The target is the Transposase-like Mu C-terminal domain-containing protein from unclassified Sulfuricurvum, and the sequence used here may be just one domain of it. The binder is an antibody Fv, a heavy and a light variable domain, numbered sequentially along each chain.

Target sequence: MSAVPSYSPIIREVVNGGVTFNNQRYEHEELHGYEGSDVKLDLEIDVDTEKECFRIYTMFDDEICVIEIGDVESIGELS

Starting design: VH: DVQLQESGPGLVKPSQSLSLTCSVTGYSITGKVLWSWIRQFPGNKLEWMGYISHKGKTGFNPSLKSRFSITRDTSKNQFFLKLNSVTTEDTATYYCTRGDGKISAIDFWGQGTSVTVSS VL: DIQLTQTTSSLSASLGDRVTISCRASQDVDKYLNWYQQKPDGTVKLLIYYASKLHSGVPSRFTASGSGRDYSLAISNLEQEDIATYFCQQGLSTPLTFGGGTKLEIK

A model of the two together, with the target as the first chain:
Amino acid sequence: MSAVPSYSPIIREVVNGGVTFNNQRYEHEELHGYEGSDVKLDLEIDVDTEKECFRIYTMFDDEICVIEIGDVESIGELS
Amino acid sequence: DVQLQESGPGLVKPSQSLSLTCSVTGYSITGKVLWSWIRQFPGNKLEWMGYISHKGKTGFNPSLKSRFSITRDTSKNQFFLKLNSVTTEDTATYYCTRGDGKISAIDFWGQGTSVTVSS
Amino acid sequence: DIQLTQTTSSLSASLGDRVTISCRASQDVDKYLNWYQQKPDGTVKLLIYYASKLHSGVPSRFTASGSGRDYSLAISNLEQEDIATYFCQQGLSTPLTFGGGTKLEIK
Repeated sequence: MSAVPSYSPIIREVVNGGVTFNNQRYEHEELHGYEGSDVKLDLEIDVDTEKECFRIYTMFDDEICVIEIGDVESIGELS
Repeated sequence: DVQLQESGPGLVKPSQSLSLTCSVTGYSITGKVLWSWIRQFPGNKLEWMGYISHKGKTGFNPSLKSRFSITRDTSKNQFFLKLNSVTTEDTATYYCTRGDGKISAIDFWGQGTSVTVSS
Repeated sequence: DIQLTQTTSSLSASLGDRVTISCRASQDVDKYLNWYQQKPDGTVKLLIYYASKLHSGVPSRFTASGSGRDYSLAISNLEQEDIATYFCQQGLSTPLTFGGGTKLEIK
């Protein structure tokens, strides 16, 4: 607790089981239960794989799911 | 009509545990909302204590230093507060509440139950 | 934790008046700022969510606005039933936190 964080959580509305960030859509099965709700996206980097992930939370900071960003290429498309 | 009703003892001795029940009618506690406890100290200060989600996951205000736990019984449509090692500083009115993620707000409050911690 | 300050702890007004209650956050809360009414008997109701949206069943004489760190609740055409304490609450991050409250009395 040594620094005052400059914060602004990334907040997005769930639409059709997904969220949009930087003009890209990310979907997850667990998001379907949260249609129309705002959720928080926390950007993480897995130090072992060096891949970016979103850890997604409700506005009450209850965790919903994790979506790998950097490994979206392994699925082949971002569409 | 969603209703929340707190119950439990009004007087607890220091060092004991406080246990409260919230009985919910008109809505299933397994619905996709968050259930919380909020307390109001003498002097009107409100403190959010923590939550239990529809999946049974819990979280708490760090100020409670692991003294707080929240559980539920879905068959009775109830959730519970337990606060260990109470002191006179835990004297407050305790509310059980429902938070709706679609509006990011606490849309239902119980009536409140007064708890005094005294020797 | 995000602190909320309601600098006016009590307010006295006449029936039919318009009053405004202020709330300032210690940091930007991005309109995740709610208002609650607590009646003298302890009953609490949600009035306003997301800075300005009127909760279902709340009279339209309640309005609210704000952004960033500065938010306000206005009550027009004050009625006797508006005697209450009014709390702001931020919903941006846990722990959820509340202002100290503003008690409204009708003189």

The antibody sits across a mixed surface of the target, made of a short helical stretch (E30, G33, Y34), strand residues (I11, D38, K40) and loops (P9, M59 to D62). On the heavy side, K55 forms a salt bridge with target E30, Y51 hydrogen-bonds to target D62, and L34 lies against target F60. On the light side, Y32 covers target I11, D38 and M59, L92 sits on target P9, T94 bonds to target D61, and L96 meets target F60. The site is therefore part greasy and part acidic.

Each change in binding was predicted, not measured. The structures are computed models too, and whether any of these antibodies really binds is unknown. Each trial is compared with the parent sequence, the best design so far, and a mutation is carried forward only if the prediction favors it.

## Trial 1: heavy K57N/D100I

Model output for heavy K57N/D100I: impaired predicted binding to the target. The parent sequence stays as it was. In the parent, heavy K57 (CDR-H2) lightly touches target D62 and E63, while heavy D100 (CDR-H3) grazes target F60. The model cannot place either new side chain reliably. Losing a positive charge beside two acids may contribute, but the two mutations came together, so neither can be blamed alone.

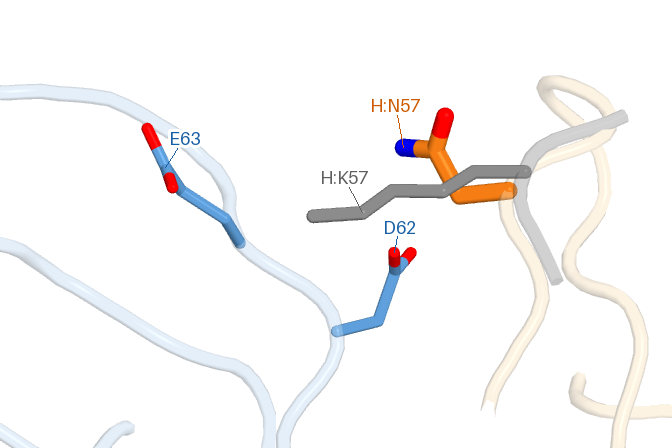
Close-up of heavy K57N laid onto the earlier design's pose, with the old side chain gray, the new one orange and target D62 and E63 blue. Here and below, any dashes link polar atoms that lie close in one sampled model; the discussion ignores those that don't recur across predictions.

## Trial 2: light S93V

Annotation for the binder: light S93V is predicted to make it bind the target worse. The mutation is not kept. Light S93, in CDR-L3, is a small polar residue in slight contact with target K40 and D61. The position of V93 is too uncertain to read contacts from. A plausible reason is polarity: valine is bulkier and has no polar group to offer two charged neighbors.

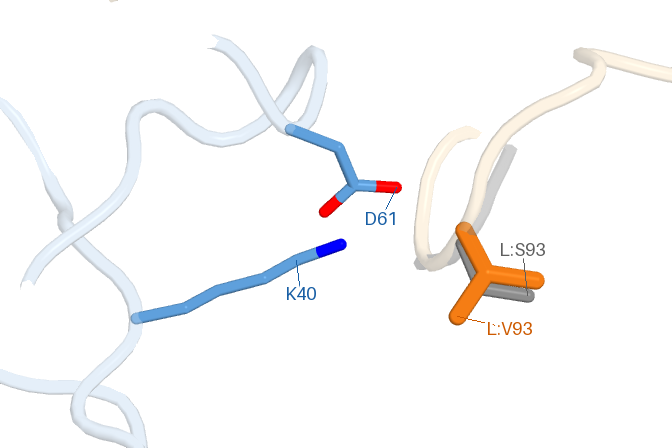
Close-up of light S93V near target K40 and D61.

## Trial 3: light L92A

Binding-wise, the light L92A variant is predicted to be impaired. The parent sequence keeps its leucine. Light L92 is in CDR-L3, where its side chain rests on target P9 and its backbone hydrogen-bonds to target K40. No dependable placement comes out for A92. Alanine is still nonpolar but much smaller, so the likely cost is lost greasy surface against the proline.

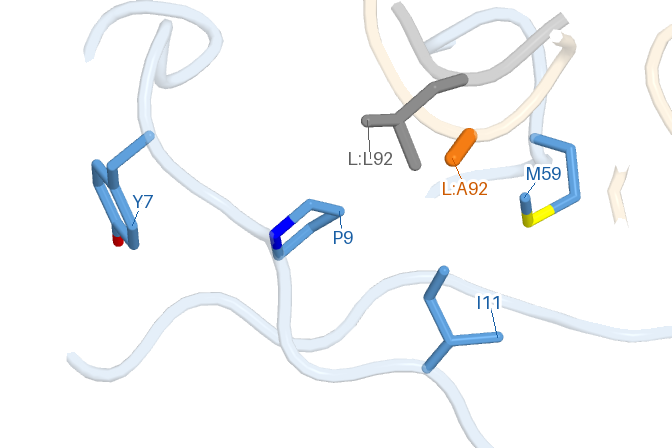
Close-up of light L92A with target Y7, P9, I11 and M59.

## Trial 4: light D30S

Light D30S is expected to leave binding about as it is. With no predicted gain, the parent sequence keeps D30. This CDR-L1 residue only brushes target I11, and S30 has no lasting contact with the target at all. The aspartate probably contributes little here, since a charged side chain gains little from a greasy isoleucine.

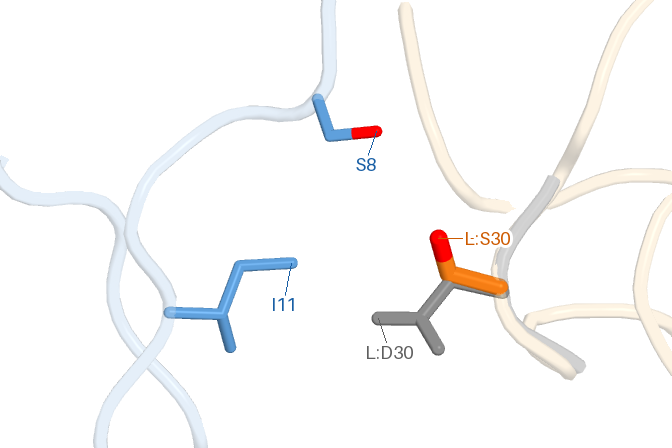
Close-up of light D30S near target S8 and I11.

## Trial 5: light L92H

Should the binder carry light L92H, its affinity for the target is predicted to fall. The parent sequence is unchanged. This is the CDR-L3 leucine of trial 3 again, with its side chain on target P9 and its backbone bonded to target K40. The modelled position of H92 is not trustworthy. Histidine has the bulk that alanine lacks, but it is polar, which suggests that the spot wants a side chain both sizeable and greasy.

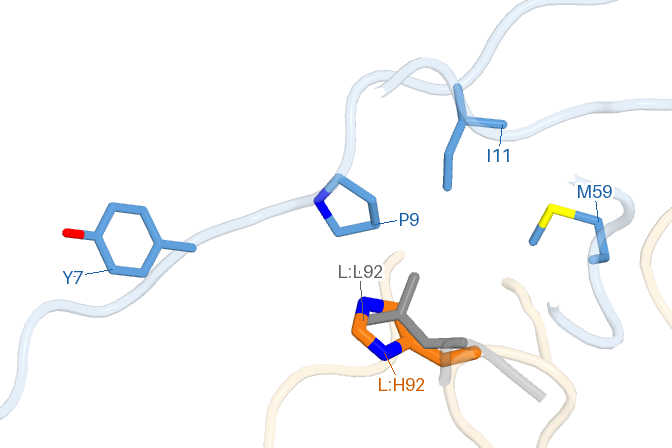
Close-up of light L92H with target Y7, P9, I11 and M59.

## Trial 6: light S93D

Model output for light S93D: impaired predicted binding to the target. The serine stays in the parent sequence. In CDR-L3, light S93 makes slight contact with target K40 and D61, and the model is unsure where D93 goes. An added negative charge could be attracted to K40 but repelled by D61, and the repulsion may weigh more. Together with S93V, this hints that a small, neutral, polar residue suits the position.

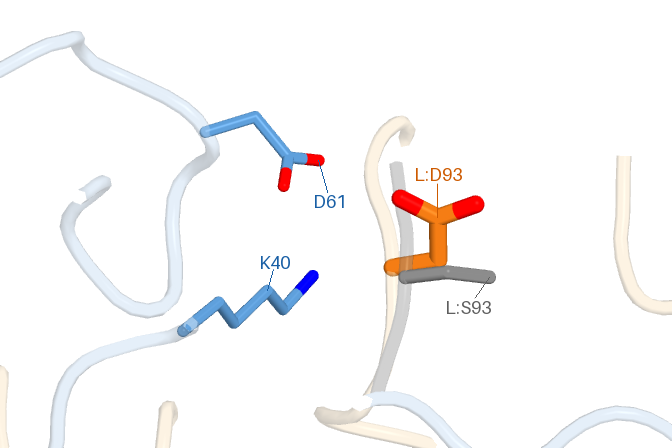
Close-up of light S93D near target K40 and D61.

## Trial 7: heavy K57R/light Y32N

Annotation for the binder: heavy K57R/light Y32N is predicted to make it bind the target worse. Neither mutation is kept. Heavy K57 (CDR-H2) has its light touch on target D62 and E63. Light Y32 (CDR-L1) does far more, lying against target I11, D38 and M59 and hydrogen-bonding to D38. Neither replacement is placed with confidence. Arginine keeps the positive charge, whereas asparagine gives up a large aromatic ring, so Y32N is the likelier culprit, though the pair does not prove it.

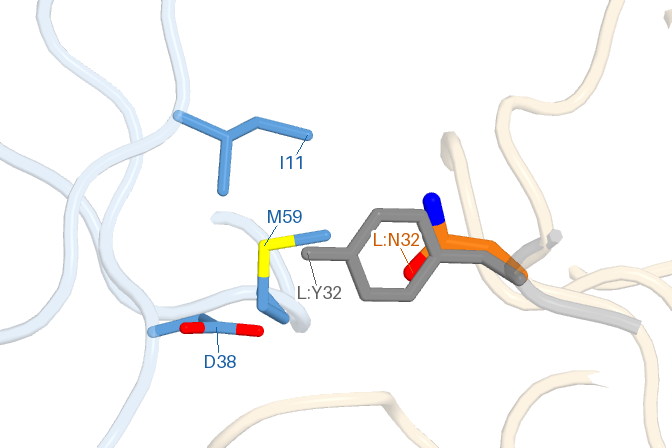
Close-up of light Y32N laid onto the earlier design's pose, with target I11, D38 and M59.

## Trial 8: heavy S104T

Binding-wise, the heavy S104T variant is predicted to be impaired. The parent sequence keeps S104. This CDR-H3 serine nestles against target M59, and the model gives no reliable position for T104. Threonine keeps the hydroxyl and adds only a methyl group, so the extra size may be what the spot fails to accommodate.

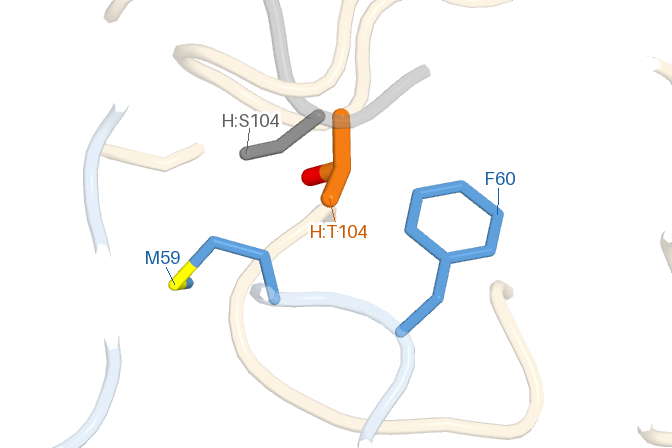
Close-up of heavy S104T near target M59 and F60.

## Trial 9: heavy S104K

Heavy S104K is expected to weaken binding. The serine remains in the parent sequence. The starting contact is the same one, heavy S104 in CDR-H3 against target M59, and K104 cannot be located with any certainty. Lysine is long and charged, a poor match for a close contact with a mostly greasy methionine. Size is again a plausible problem, as it was with threonine.

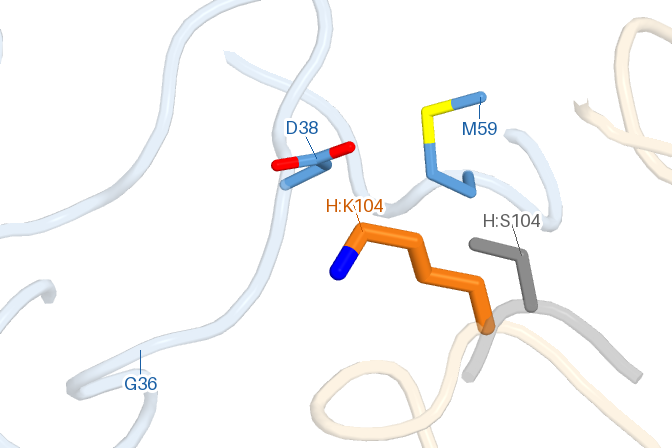
Close-up of heavy S104K with target G36, D38 and M59.

## Trial 10: heavy S53N

Should the binder carry heavy S53N, its affinity for the target is predicted to rise by a large margin. N53 is carried forward in the parent sequence. In CDR-H2, S53 merely skims target D62. N53 lies firmly against D62 and hydrogen-bonds to it, next to the bond already made by heavy Y51. Asparagine is larger than serine, still polar and uncharged, so it probably meets the acid more fully without repelling it.

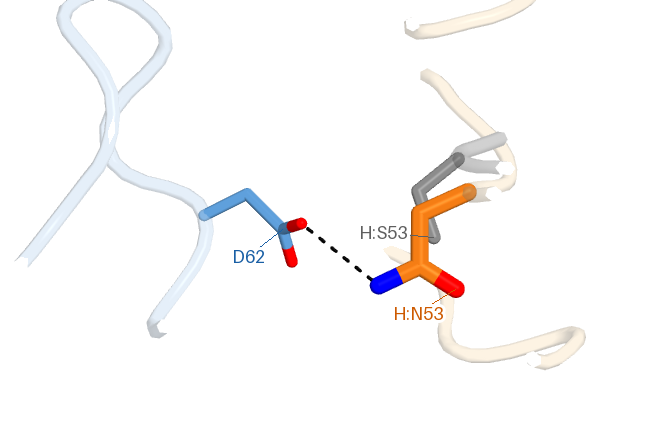
Close-up of heavy S53N beside target D62.

## Trial 11: light K53N

Model output for light K53N: impaired predicted binding to the target. The parent sequence, now with heavy N53, keeps light K53. This lysine is in CDR-L2 and has no lasting contact with the target, and neither does the asparagine that replaces it. The contacts therefore do not explain the result. Loss of a positive charge facing an acid-rich target is one possibility, but nothing here tests it.

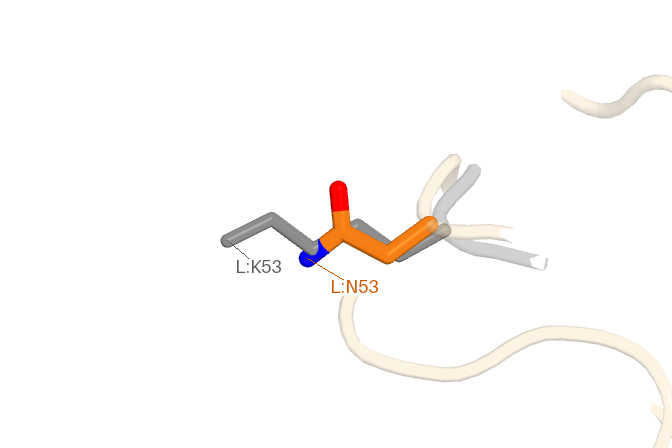
Close-up of light K53N, with no target residue close enough to be drawn.

## Trial 12: heavy S104N/light L92D

Annotation for the binder: heavy S104N/light L92D is predicted to make it bind the target much worse. Both mutations are dropped. Heavy S104 (CDR-H3) sits against target M59, while light L92 (CDR-L3) covers target P9 and bonds through its backbone to target K40. Neither new residue has a dependable position. Putting a charged aspartate where a greasy leucine met a proline is a likely part of the damage, but the pair does not show how the loss divides.

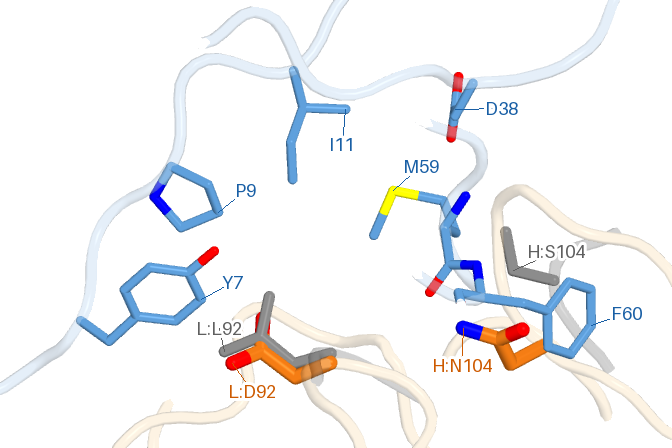
Close-up of light L92D and heavy S104N laid onto the earlier design's pose, with target Y7, P9, I11, D38, M59 and F60.

## Trial 13: heavy K32I

Binding-wise, the heavy K32I variant is predicted to be improved. I32 joins N53 in the parent sequence. Heavy K32 is in CDR-H1, against target G33 and Y34 on the helical stretch, and I32 touches the same two residues. The gain is thus in the kind of contact, not in its partners. Isoleucine is greasy and can probably lie against the tyrosine ring without the cost of burying a charge.

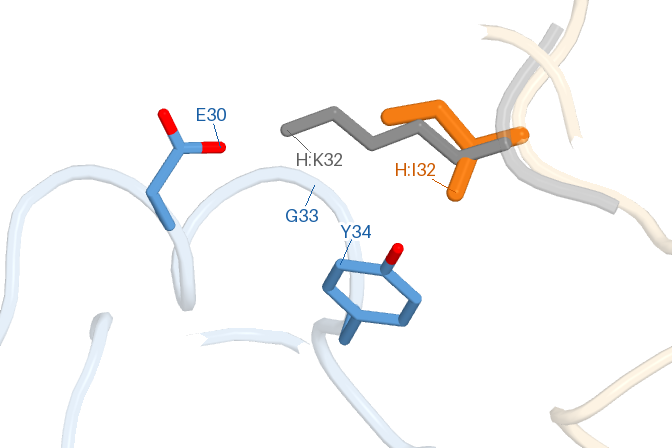
Close-up of heavy K32I with target E30, G33 and Y34.

## Trial 14: heavy G99A/light G91A

Heavy G99A/light G91A is expected to leave binding about as it is. The parent sequence keeps both glycines. Heavy G99 (CDR-H3) grazes target F60, and A99 settles against it more fully. Light G91 (CDR-L3) has a slight contact with target M59, and A91 adds an equally slight one with F60. The added methyl groups may simply be too small for their extra contact to count.

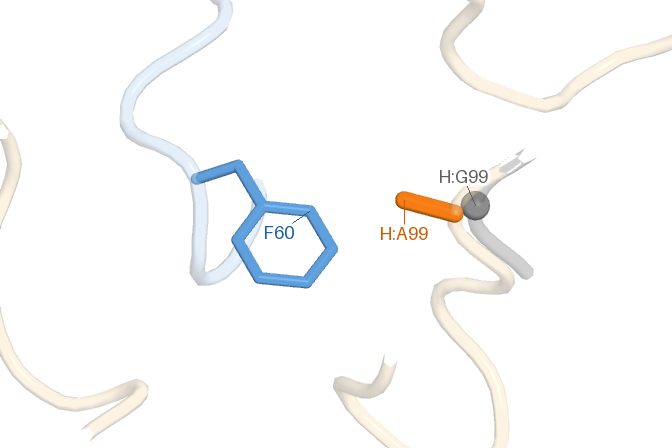
Close-up of heavy G99A near target F60.

## Trial 15: heavy D100N/S104A

Should the binder carry heavy D100N/S104A, its affinity for the target is predicted to fall. The parent sequence is unchanged. Both positions are in CDR-H3. D100 and N100 alike just touch target F60, and S104 and A104 alike sit against target M59. Since the listed contacts survive, they do not explain the loss. The swaps remove a charge and a hydroxyl, and either could matter.

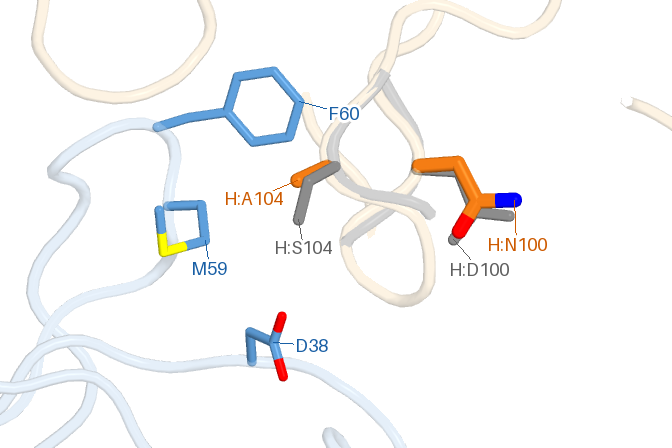
Close-up of heavy S104A and D100N with target D38, M59 and F60.

## Trial 16: heavy G99L/G101P

Model output for heavy G99L/G101P: improved predicted binding to the target. Both mutations enter the parent sequence. In CDR-H3, G99 only grazes target F60, while L99 lies squarely against it. G101 has faint contacts with target S37, D38 and F60, whereas P101 rests on target Y34, T58 and F60. Two greasy side chains now meet an aromatic patch, which probably accounts for the gain, though the share of each is unknown.

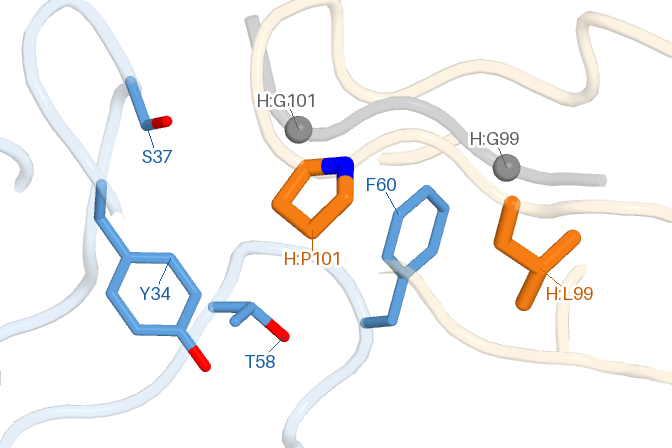
Close-up of heavy G101P and G99L with target Y34, S37, T58 and F60.

## Final design

The best design overall is the parent sequence after trial 16. It carries heavy K32I, S53N, G99L and G101P, with the light chain unchanged, and is predicted to bind far better than the starting design.

Final design: VH: DVQLQESGPGLVKPSQSLSLTCSVTGYSITGIVLWSWIRQFPGNKLEWMGYINHKGKTGFNPSLKSRFSITRDTSKNQFFLKLNSVTTEDTATYYCTRLDPKISAIDFWGQGTSVTVSS VL: DIQLTQTTSSLSASLGDRVTISCRASQDVDKYLNWYQQKPDGTVKLLIYYASKLHSGVPSRFTASGSGRDYSLAISNLEQEDIATYFCQQGLSTPLTFGGGTKLEIK

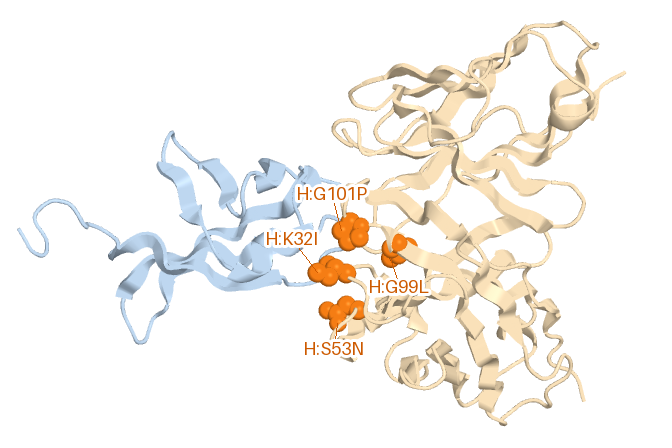
The whole final complex, with the target pale blue, the binder pale orange and the changed side chains as orange spheres.

## What this target wants from a binder

The predictions favor greasy side chains over target Y34 and F60. Heavy I32 serves the Y34 side, and heavy L99 and P101 cover F60 and its surroundings, although those last two were only tested together. Alanine at heavy 99, tried alongside light G91A, brought no gain. Heavy L34 and light L96 also meet F60 but were never varied.

At target D62, the predictions favor a neutral polar side chain long enough to hydrogen-bond, as heavy N53 does beside Y51. Heavy K55, in its salt bridge with target E30, is untested but makes good chemical sense.

Light L92 is best left as leucine: alanine and histidine each lost, and aspartate lost heavily in a pair. Light S93 is best left as serine, since neither a greasy nor an acidic replacement helped. Heavy S104 also looks worth keeping. Threonine and lysine lost on their own, while asparagine and alanine lost only in company, so their part is less certain. Light Y32 has broad contacts that argue for its aromatic ring, but its one replacement was paired with heavy K57R. Light K53 seems worth keeping for reasons the contacts do not reveal, whereas light D30 tolerates serine.

What to avoid, on these predictions, is shrinking or adding polarity to the leucine on target P9, enlarging the serine beside target M59, and placing a new acid next to target D61.